A binder for the bacterial TfoX C-terminal domain-containing protein faced a problem of mixed chemistry. The site was largely helical, with methionine and valine side chains that favor burial lying beside charged groups that need either water or a polar partner.

Target sequence: MRNIGPVSRRWLAEVDVYDLADLKQVGVIGTYRMVCAVKGKKVSLNLLWALEGALQEIDCRDLSPECKAELKQLL

Starting nanobody (VHH) sequence: EVQLVESGGGLVQPGRSLTLSCAASGFIVRLHVMGWYRQAPGKQRELVAAILDGGIYYADSVKGRFTISRDNAKNSIYLQMNSLRPEDTALYYCAADEPGIGEMAYWGQGTQVTVSS

A model of the two together, with the target as the first chain:
């Protein structure tokens, strides 16, 4: 998946999110919350940005401040 | 008031099955990450299984033997434990996350599962 490095890929594998189809099924917010539950802590919001960028198929550095604010509201 | 009440624990022989139940009140289980944790004496508490709409997690040690499920009408989750081993002996807890917190915020008191010949 785009934007997902080796560490984040391992975290996602623990929650059975391996590809974009899995991400679409669980959703960006749901995936982030499951990873936090598995890790037992709130992980960096960089993961949330990376997941949204993967879903939109863009570089997560191109996410707008408005998009990021909306994602934070949905947490 | 948020409450999680586990039931269904007991003493069983290796290879047998047991079903745990967790009844929730004060929130809607479908809207939360719900999980089963276990803690054996002298060990750290570990996540065994978790469920949210669209996603399920199992620890490697229980994959293929345990099944988590949710009944939205009864506001409950379950853990079906098959092919039980002595290593599954533990106090089993139901837990739920709180949106925005990023970790499990609500915990039950636990139900004991003992697997012994």
């Amino acid at each position: 998946m785009r934007n997902i490095g080796p560490v984040s890929r391992r975290w996602l594998a623990e929650v059975d999110v391996y590809d974009l189809a899995d991400l679409k099924q669980v959703g960006v917010i749901g995936t982030y919350r499951m990873v936090c539950a598995v890790k037992g802590k709130k992980v960096s919001l960089n993961l949330l940005w990376a997941l949204e960028g993967a879903l939109q198929e863009i570089d997560c550095r191109d996410l707008s401040p408005e998009c990021k604010a909306e994602l934070k509201q949905l947490l | 008031e948020v409450q999680l009440v586990e039931s269904g624990g007991g003493l069983v022989q290796p290879g047998r099955s047991l079903t745990l139940s967790c009844a929730a009140s004060g929130f809607i289980v479908r809207l939360h990450v719900m999980g089963w944790y276990r803690q054996a004496p002298g060990k750290q508490r570990e996540l065994v299984a978790a469920i949210l709409d669209g996603g399920i997690y199992y620890a490697d040690s229980v994959k293929g033997r345990f099944t988590i499920s949710r009944d939205n009408a009864k506001n409950s989750i379950y853990l079906q434990m098959n092919s039980l081993r002595p290593e599954d002996t533990a106090l089993y807890y139901c837990a739920a996350d709180e949106p925005g917190i990023g970790e499990m915020a609500y915990w039950g008191q636990g139900t004991q599962v003992t697997v012994s010949s």

However plausible they seem, all structures and binding effects here were computed, not measured. Numbering runs sequentially along each chain, without an antibody scheme.

At the start, binder V33 in CDR1 and A50 and L52 in CDR2 gathered around target M34. Binder L47 and Y57 rested against target V38, while target R33 formed a salt bridge with binder D97 and a hydrogen bond with the backbone of binder L31. This nanobody was the first working design.

Trial 1 changed the binder by I56→F + G102→D, and the predicted outcome was a steep decline in binding. I56 in CDR2 had only grazed target V15, D16 and M34, and G102 in CDR3 had grazed C36, A37, K41 and K42. Nearby lysines might seem to invite an aspartate, but the variant could not be placed reliably, leaving the cause unclear.

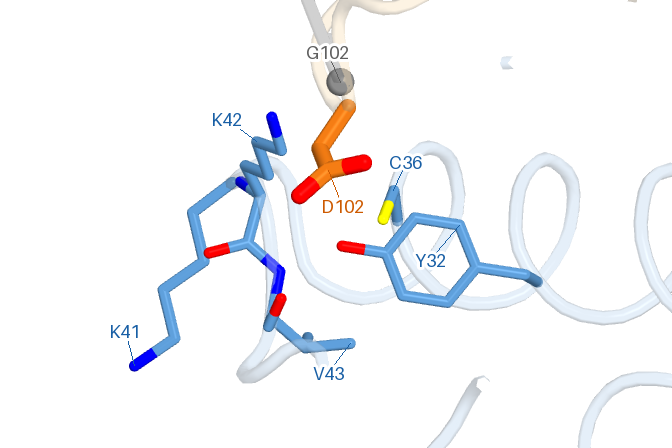
G102→D is overlaid on the earlier pose near target Y32, C36, K41 and K42, with the old residue gray, the new one orange and the target blue. Dashes in these pictures mark polar contacts in a single prediction; the text follows the consensus of the predictions, so the two can differ.

In trial 2, with G54→S + G102→V, the target was predicted to be held about equally tightly. Serine, like glycine, only brushed target Q25 and V26. Valine settled against target R33, C36 and L75, and binder G100 gained a backbone hydrogen bond to L75. The added contacts brought no evident benefit, and the pair was not kept.

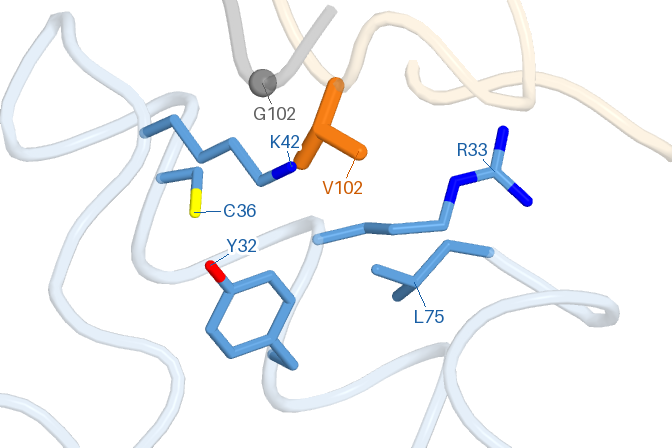
G102→V is shown with target Y32, R33, C36, K42 and L75.

Trial 3, G55→A + G102→V, seemed to help predicted binding. In CDR2, alanine turned a glancing approach to target V26 and M34 into real packing, while the valine lay against target Y32, R33 and C36. Both mutations plausibly buried nonpolar surface that glycine had left uncovered, though neither was tested alone. This variant became the working design.

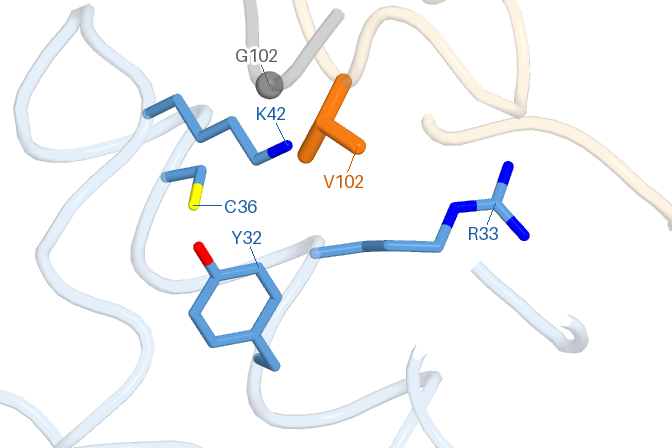
G102→V is shown with target Y32, R33, C36 and K42.

For D53→G + G100→S, trial 4, binding was expected to fall. Binder position 53 had no lasting contact before or after, and position 100 in CDR3 still only skimmed target L75. Binder A50 regained packing on target M34 and binder P99 met target R33, so the contacts did not explain the loss. The working design stood.

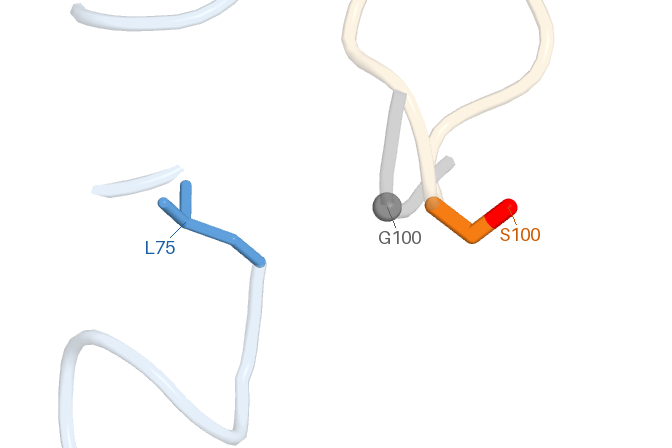
G100→S is shown beside target L75.

Trial 5 set G54→T + G100→S against the working design, and predicted binding was far stronger. Threonine pressed against target Q25, which glycine had hardly reached, and neighboring binder D53 gained a hydrogen bond to the same glutamine. S100 stayed at the fringe near target L75, and the A50 and P99 contacts appeared as in trial 4. The comparison pointed toward threonine, whose branched side chain may have steadied CDR2, without isolating it. Both mutations were carried forward.

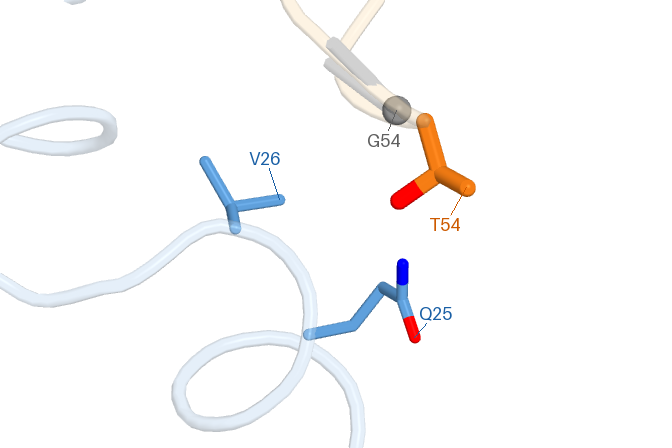
G54→T is shown with target Q25 and V26.

Trial 6 introduced I56→T + S100→G, and the computed outcome was a decline. Isoleucine had loosely bordered target E14, V15, D16 and M34, whereas threonine hydrogen-bonded to D16 through backbone and side chain. Glycine bonded to the backbone of target L75, but binder V102 lost its packing on target R33. Exposed hydrogen bonds largely replace bonds to water, so they may not have repaid that loss. Neither mutation was kept.

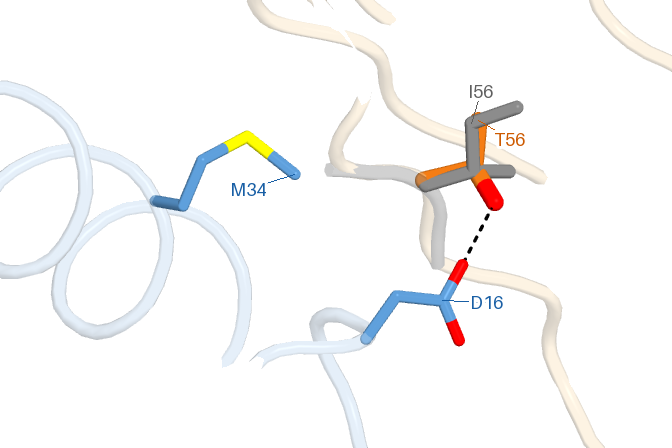
I56→T is shown with target D16 and M34.

Had Y57→F + S100→R been adopted in trial 7, the modelled hold on the target would have been about as tight. Phenylalanine lay against target E14 and V38 just as tyrosine had, suggesting that the ring mattered more than its hydroxyl. Arginine, like serine, scarcely met target L75. The working design was unchanged.

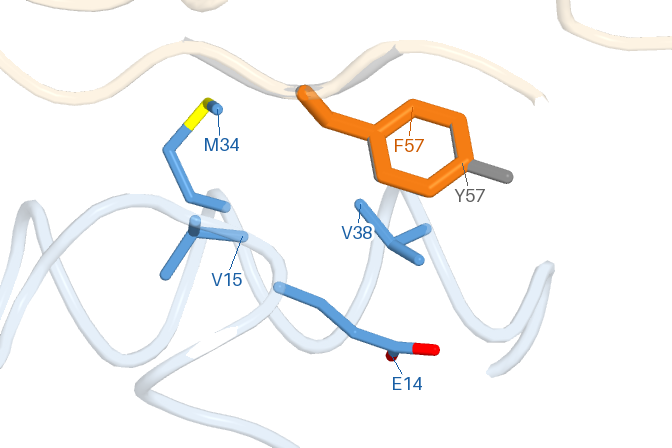
Y57→F is shown with target E14, V15, M34 and V38.

Trial 8, I51→Y + I56→E, appeared to hurt predicted binding badly. Position 51 remained marginal to target M34, but glutamate replaced a light nonpolar contact with a negative charge close to target D16. Binder D53 also lost its hydrogen bond to target Q25. Repulsion was a likely contributor, although the bulky tyrosine could also have shifted CDR2. The pair was dropped.

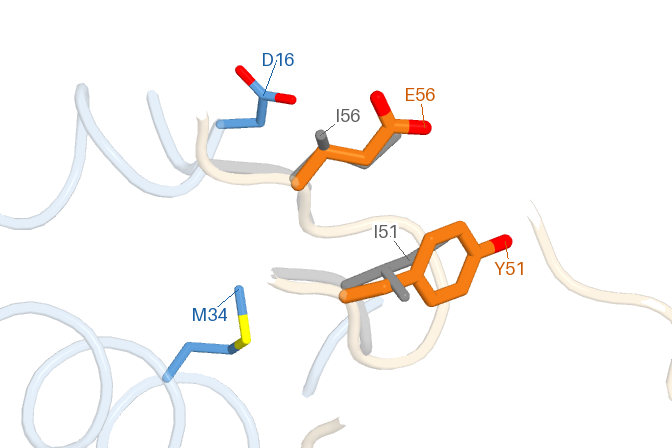
I51→Y and I56→E are shown with target D16 and M34.

For I51→F + S100→W, trial 9, binding was expected to fall sharply. The original residues had only brushed target M34 and L75, respectively, and the variant had no dependable binding geometry. Light contact perhaps did not mean room for a large ring, but the contacts could not settle this. The working design stayed.

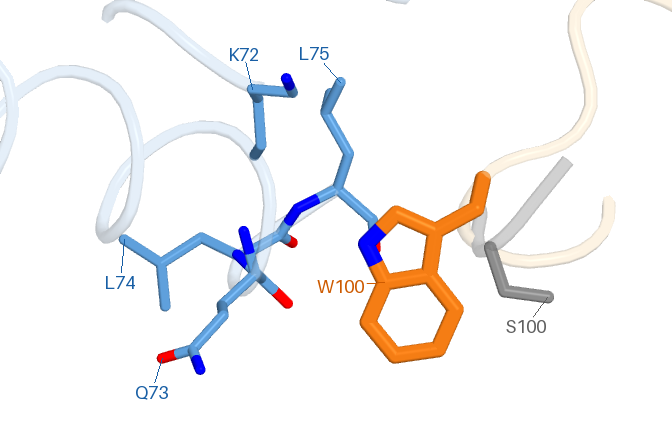
S100→W is overlaid on the earlier pose near target K72, Q73, L74 and L75.

Trial 10 compared A50→R + I56→V with the working design: predicted binding was far weaker, and the pair was rejected. No convincing complex emerged. A50 had fitted a lone methyl group against target M34, where a long, charged arginine would probably be crowded and poorly solvated. Trimming the peripheral I56 looked milder but could not be excluded as a cause.

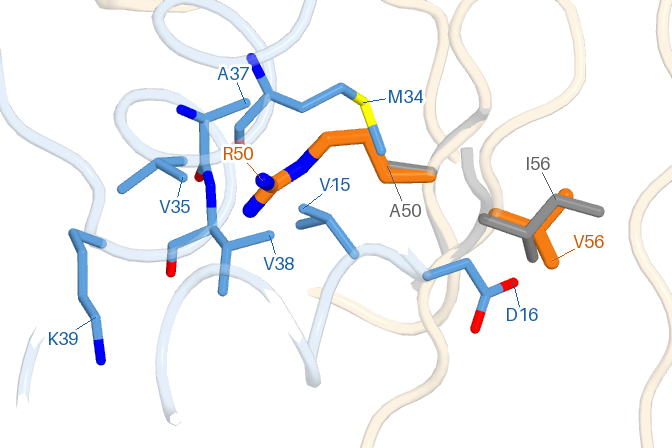
A50→R and I56→V are overlaid on the earlier pose near target V15, D16, M34, A37 and V38.

Trial 11 made the mutations L52→R + Y57→F, and the predicted result was a large decline, with no settled pose. Leucine had covered target G30 and M34, where the absence of a glycine side chain lets a nonpolar group approach the helix closely. Since phenylalanine had preserved its contacts in trial 7, arginine was the likelier cause. Neither was retained.

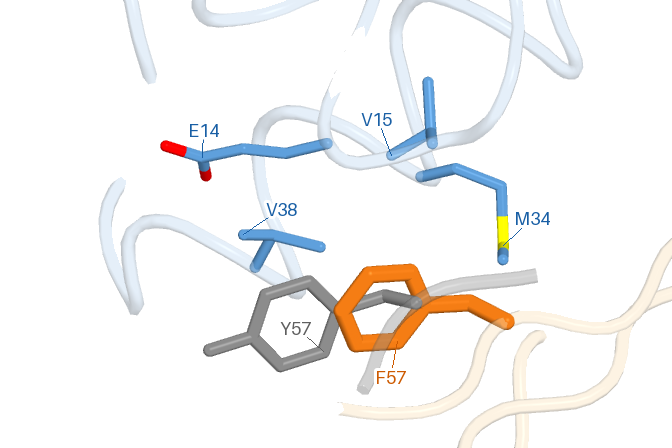
Y57→F is drawn among target E14, V15, M34 and V38.

With V33→W + I56→L in trial 12, the target was predicted to be held much more weakly. Binder V33 had nestled against target R33 and M34, while I56 lay at the margin. The variant's placement was uncertain, but tryptophan plausibly overfilled a space suited to valine. The pair was set aside.

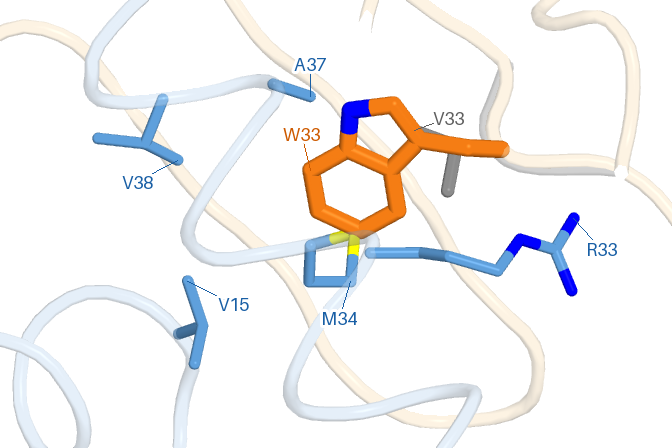
V33→W is overlaid on the earlier pose near target V15, R33, M34, A37 and V38.

Trial 13, A50→M + S100→F, seemed to hurt modelled binding severely and was discarded. Alanine's packing on target M34 and serine's faint contact with L75 gave way to no reliable arrangement. Methionine is uncharged, so together with trial 10 this suggested a size limit at position 50, although the phenylalanine may have contributed.

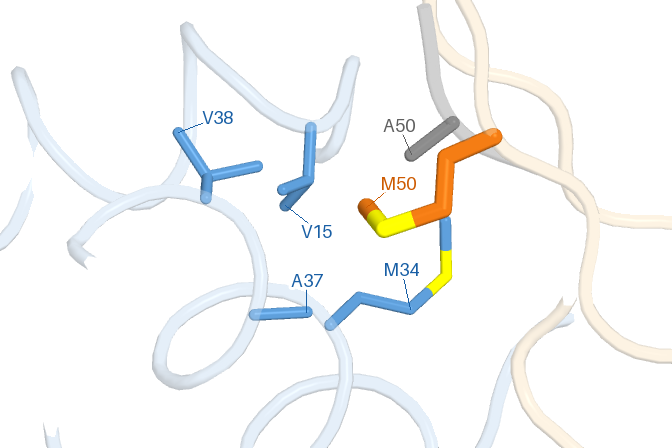
A50→M is shown with target V15, M34, A37 and V38.

For L52→Q + Y57→R, trial 14, binding was expected to drop steeply, and no trustworthy pose was found. Leucine had covered target G30 and M34, and tyrosine had covered E14 and V38. Arginine might in principle pair with E14, but making both positions strongly polar probably sacrificed too much hydrophobic packing. The working design held.

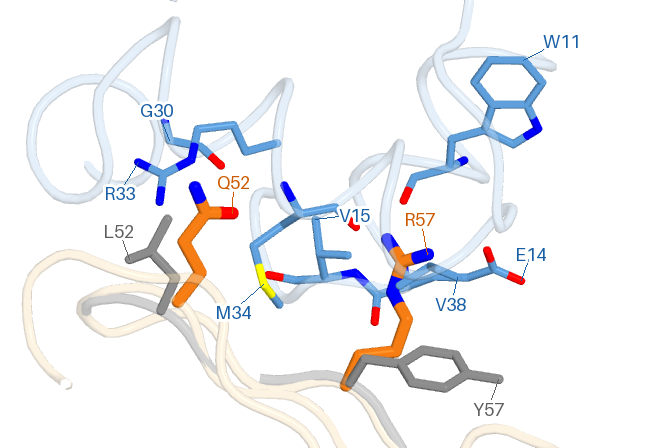
L52→Q and Y57→R are overlaid on the earlier pose near target E14, G30, M34 and V38.

Trial 15 weighed A55→L + Y57→E against the working design: computed binding was far weaker, with the binder's position unresolved. Leucine may have been too large for alanine's niche by target V26 and M34. Glutamate removed the ring from target V38 and would have brought a like charge toward E14. Either could have been responsible, and neither was kept.

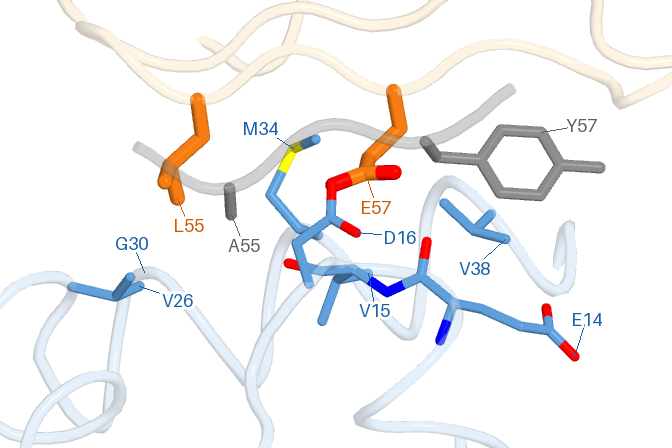
A55→L and Y57→E are shown with target E14, V26, M34 and V38.

Trial 16 altered the binder by A50→W + L52→H, and the predicted outcome was a large decline. Both original side chains had rested on target M34. Without a credible pose the reason remained an inference, but a bulky indole and a polar imidazole seemed ill suited to that close nonpolar fit. The variant was dropped.

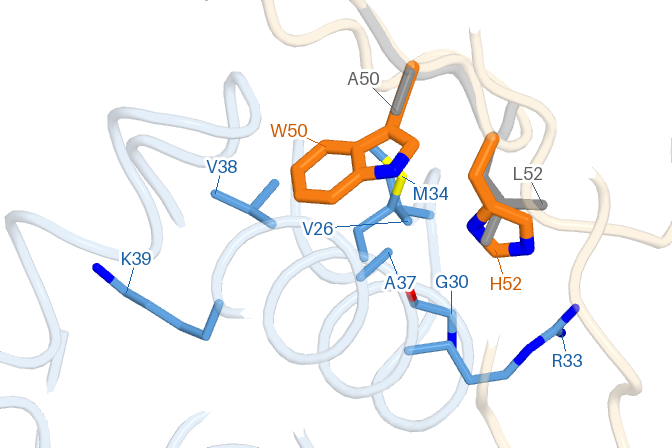
A50→W and L52→H are overlaid on the earlier pose near target G30, R33, M34, A37 and V38.

Had A55→W + I56→T been adopted in trial 17, the predicted hold on the target would have been far weaker. No well-defined complex formed. Alanine had fitted against target V26 and M34, where tryptophan probably could not, although the threonine replacing the loosely contacting I56 had also accompanied a loss in trial 6.

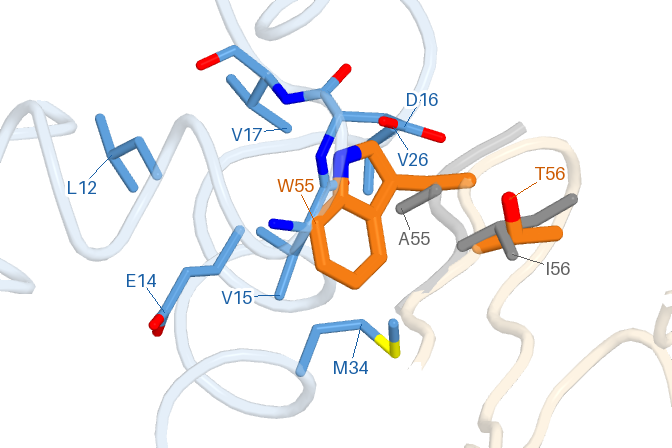
A55→W and I56→T are overlaid on the earlier pose near target V15, D16, V26 and M34.

Trial 18, I28→T + D53→G, seemed to do little to predicted binding and was not adopted. Position 28 in CDR1 made no persistent contact in either form. Glycine removed the hydrogen bond from binder D53 to target Q25, which suggested that this bond was dispensable.

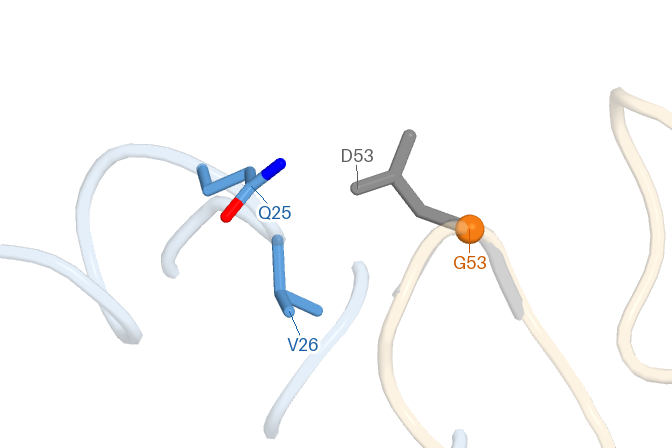
D53→G is shown with target Q25 and V26.

The best design overall came from trial 5. It carried G54→T + G55→A + G100→S + G102→V, had a confidently modelled interface, and was predicted to bind far better than the start.

Final sequence: EVQLVESGGGLVQPGRSLTLSCAASGFIVRLHVMGWYRQAPGKQRELVAAILDTAIYYADSVKGRFTISRDNAKNSIYLQMNSLRPEDTALYYCAADEPSIVEMAYWGQGTQVTVSS

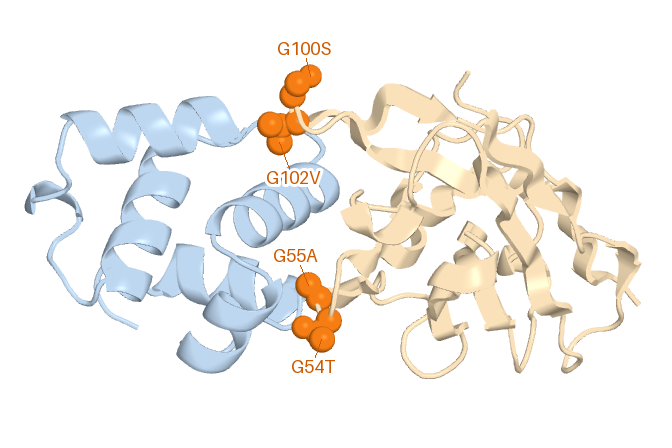
The whole final complex is shown with the target pale blue, the binder pale orange and the side chains that differ from the start as orange spheres.

The predictions favored a binder that surrounded target M34 with closely fitting nonpolar side chains: valine at 33, alanine at 50 and 55, and leucine at 52. Target V38 was covered by binder L47 and an aromatic ring at 57, where tyrosine or phenylalanine appeared to serve. Target R33 was met by the charge of binder D97, the backbone of L31, and packing from P99 and V102. The predicted gains came from replacing glycines with modest side chains, including threonine at 54 against target Q25 and valine at 102 against target Y32, R33, C36 and K42.

Because mutations came in pairs, the warnings rested on patterns. The predictions disfavored added bulk at binder positions 33, 50 and 55, aromatic rings at 51, polar or charged replacements at 52, charge at 57, and an acid near target D16. Every variant that replaced binder I56 also lost ground, making isoleucine the prudent choice despite its light contact. Overall, they favored snug packing on the target's helical surface over extra hydrogen bonds at its edge.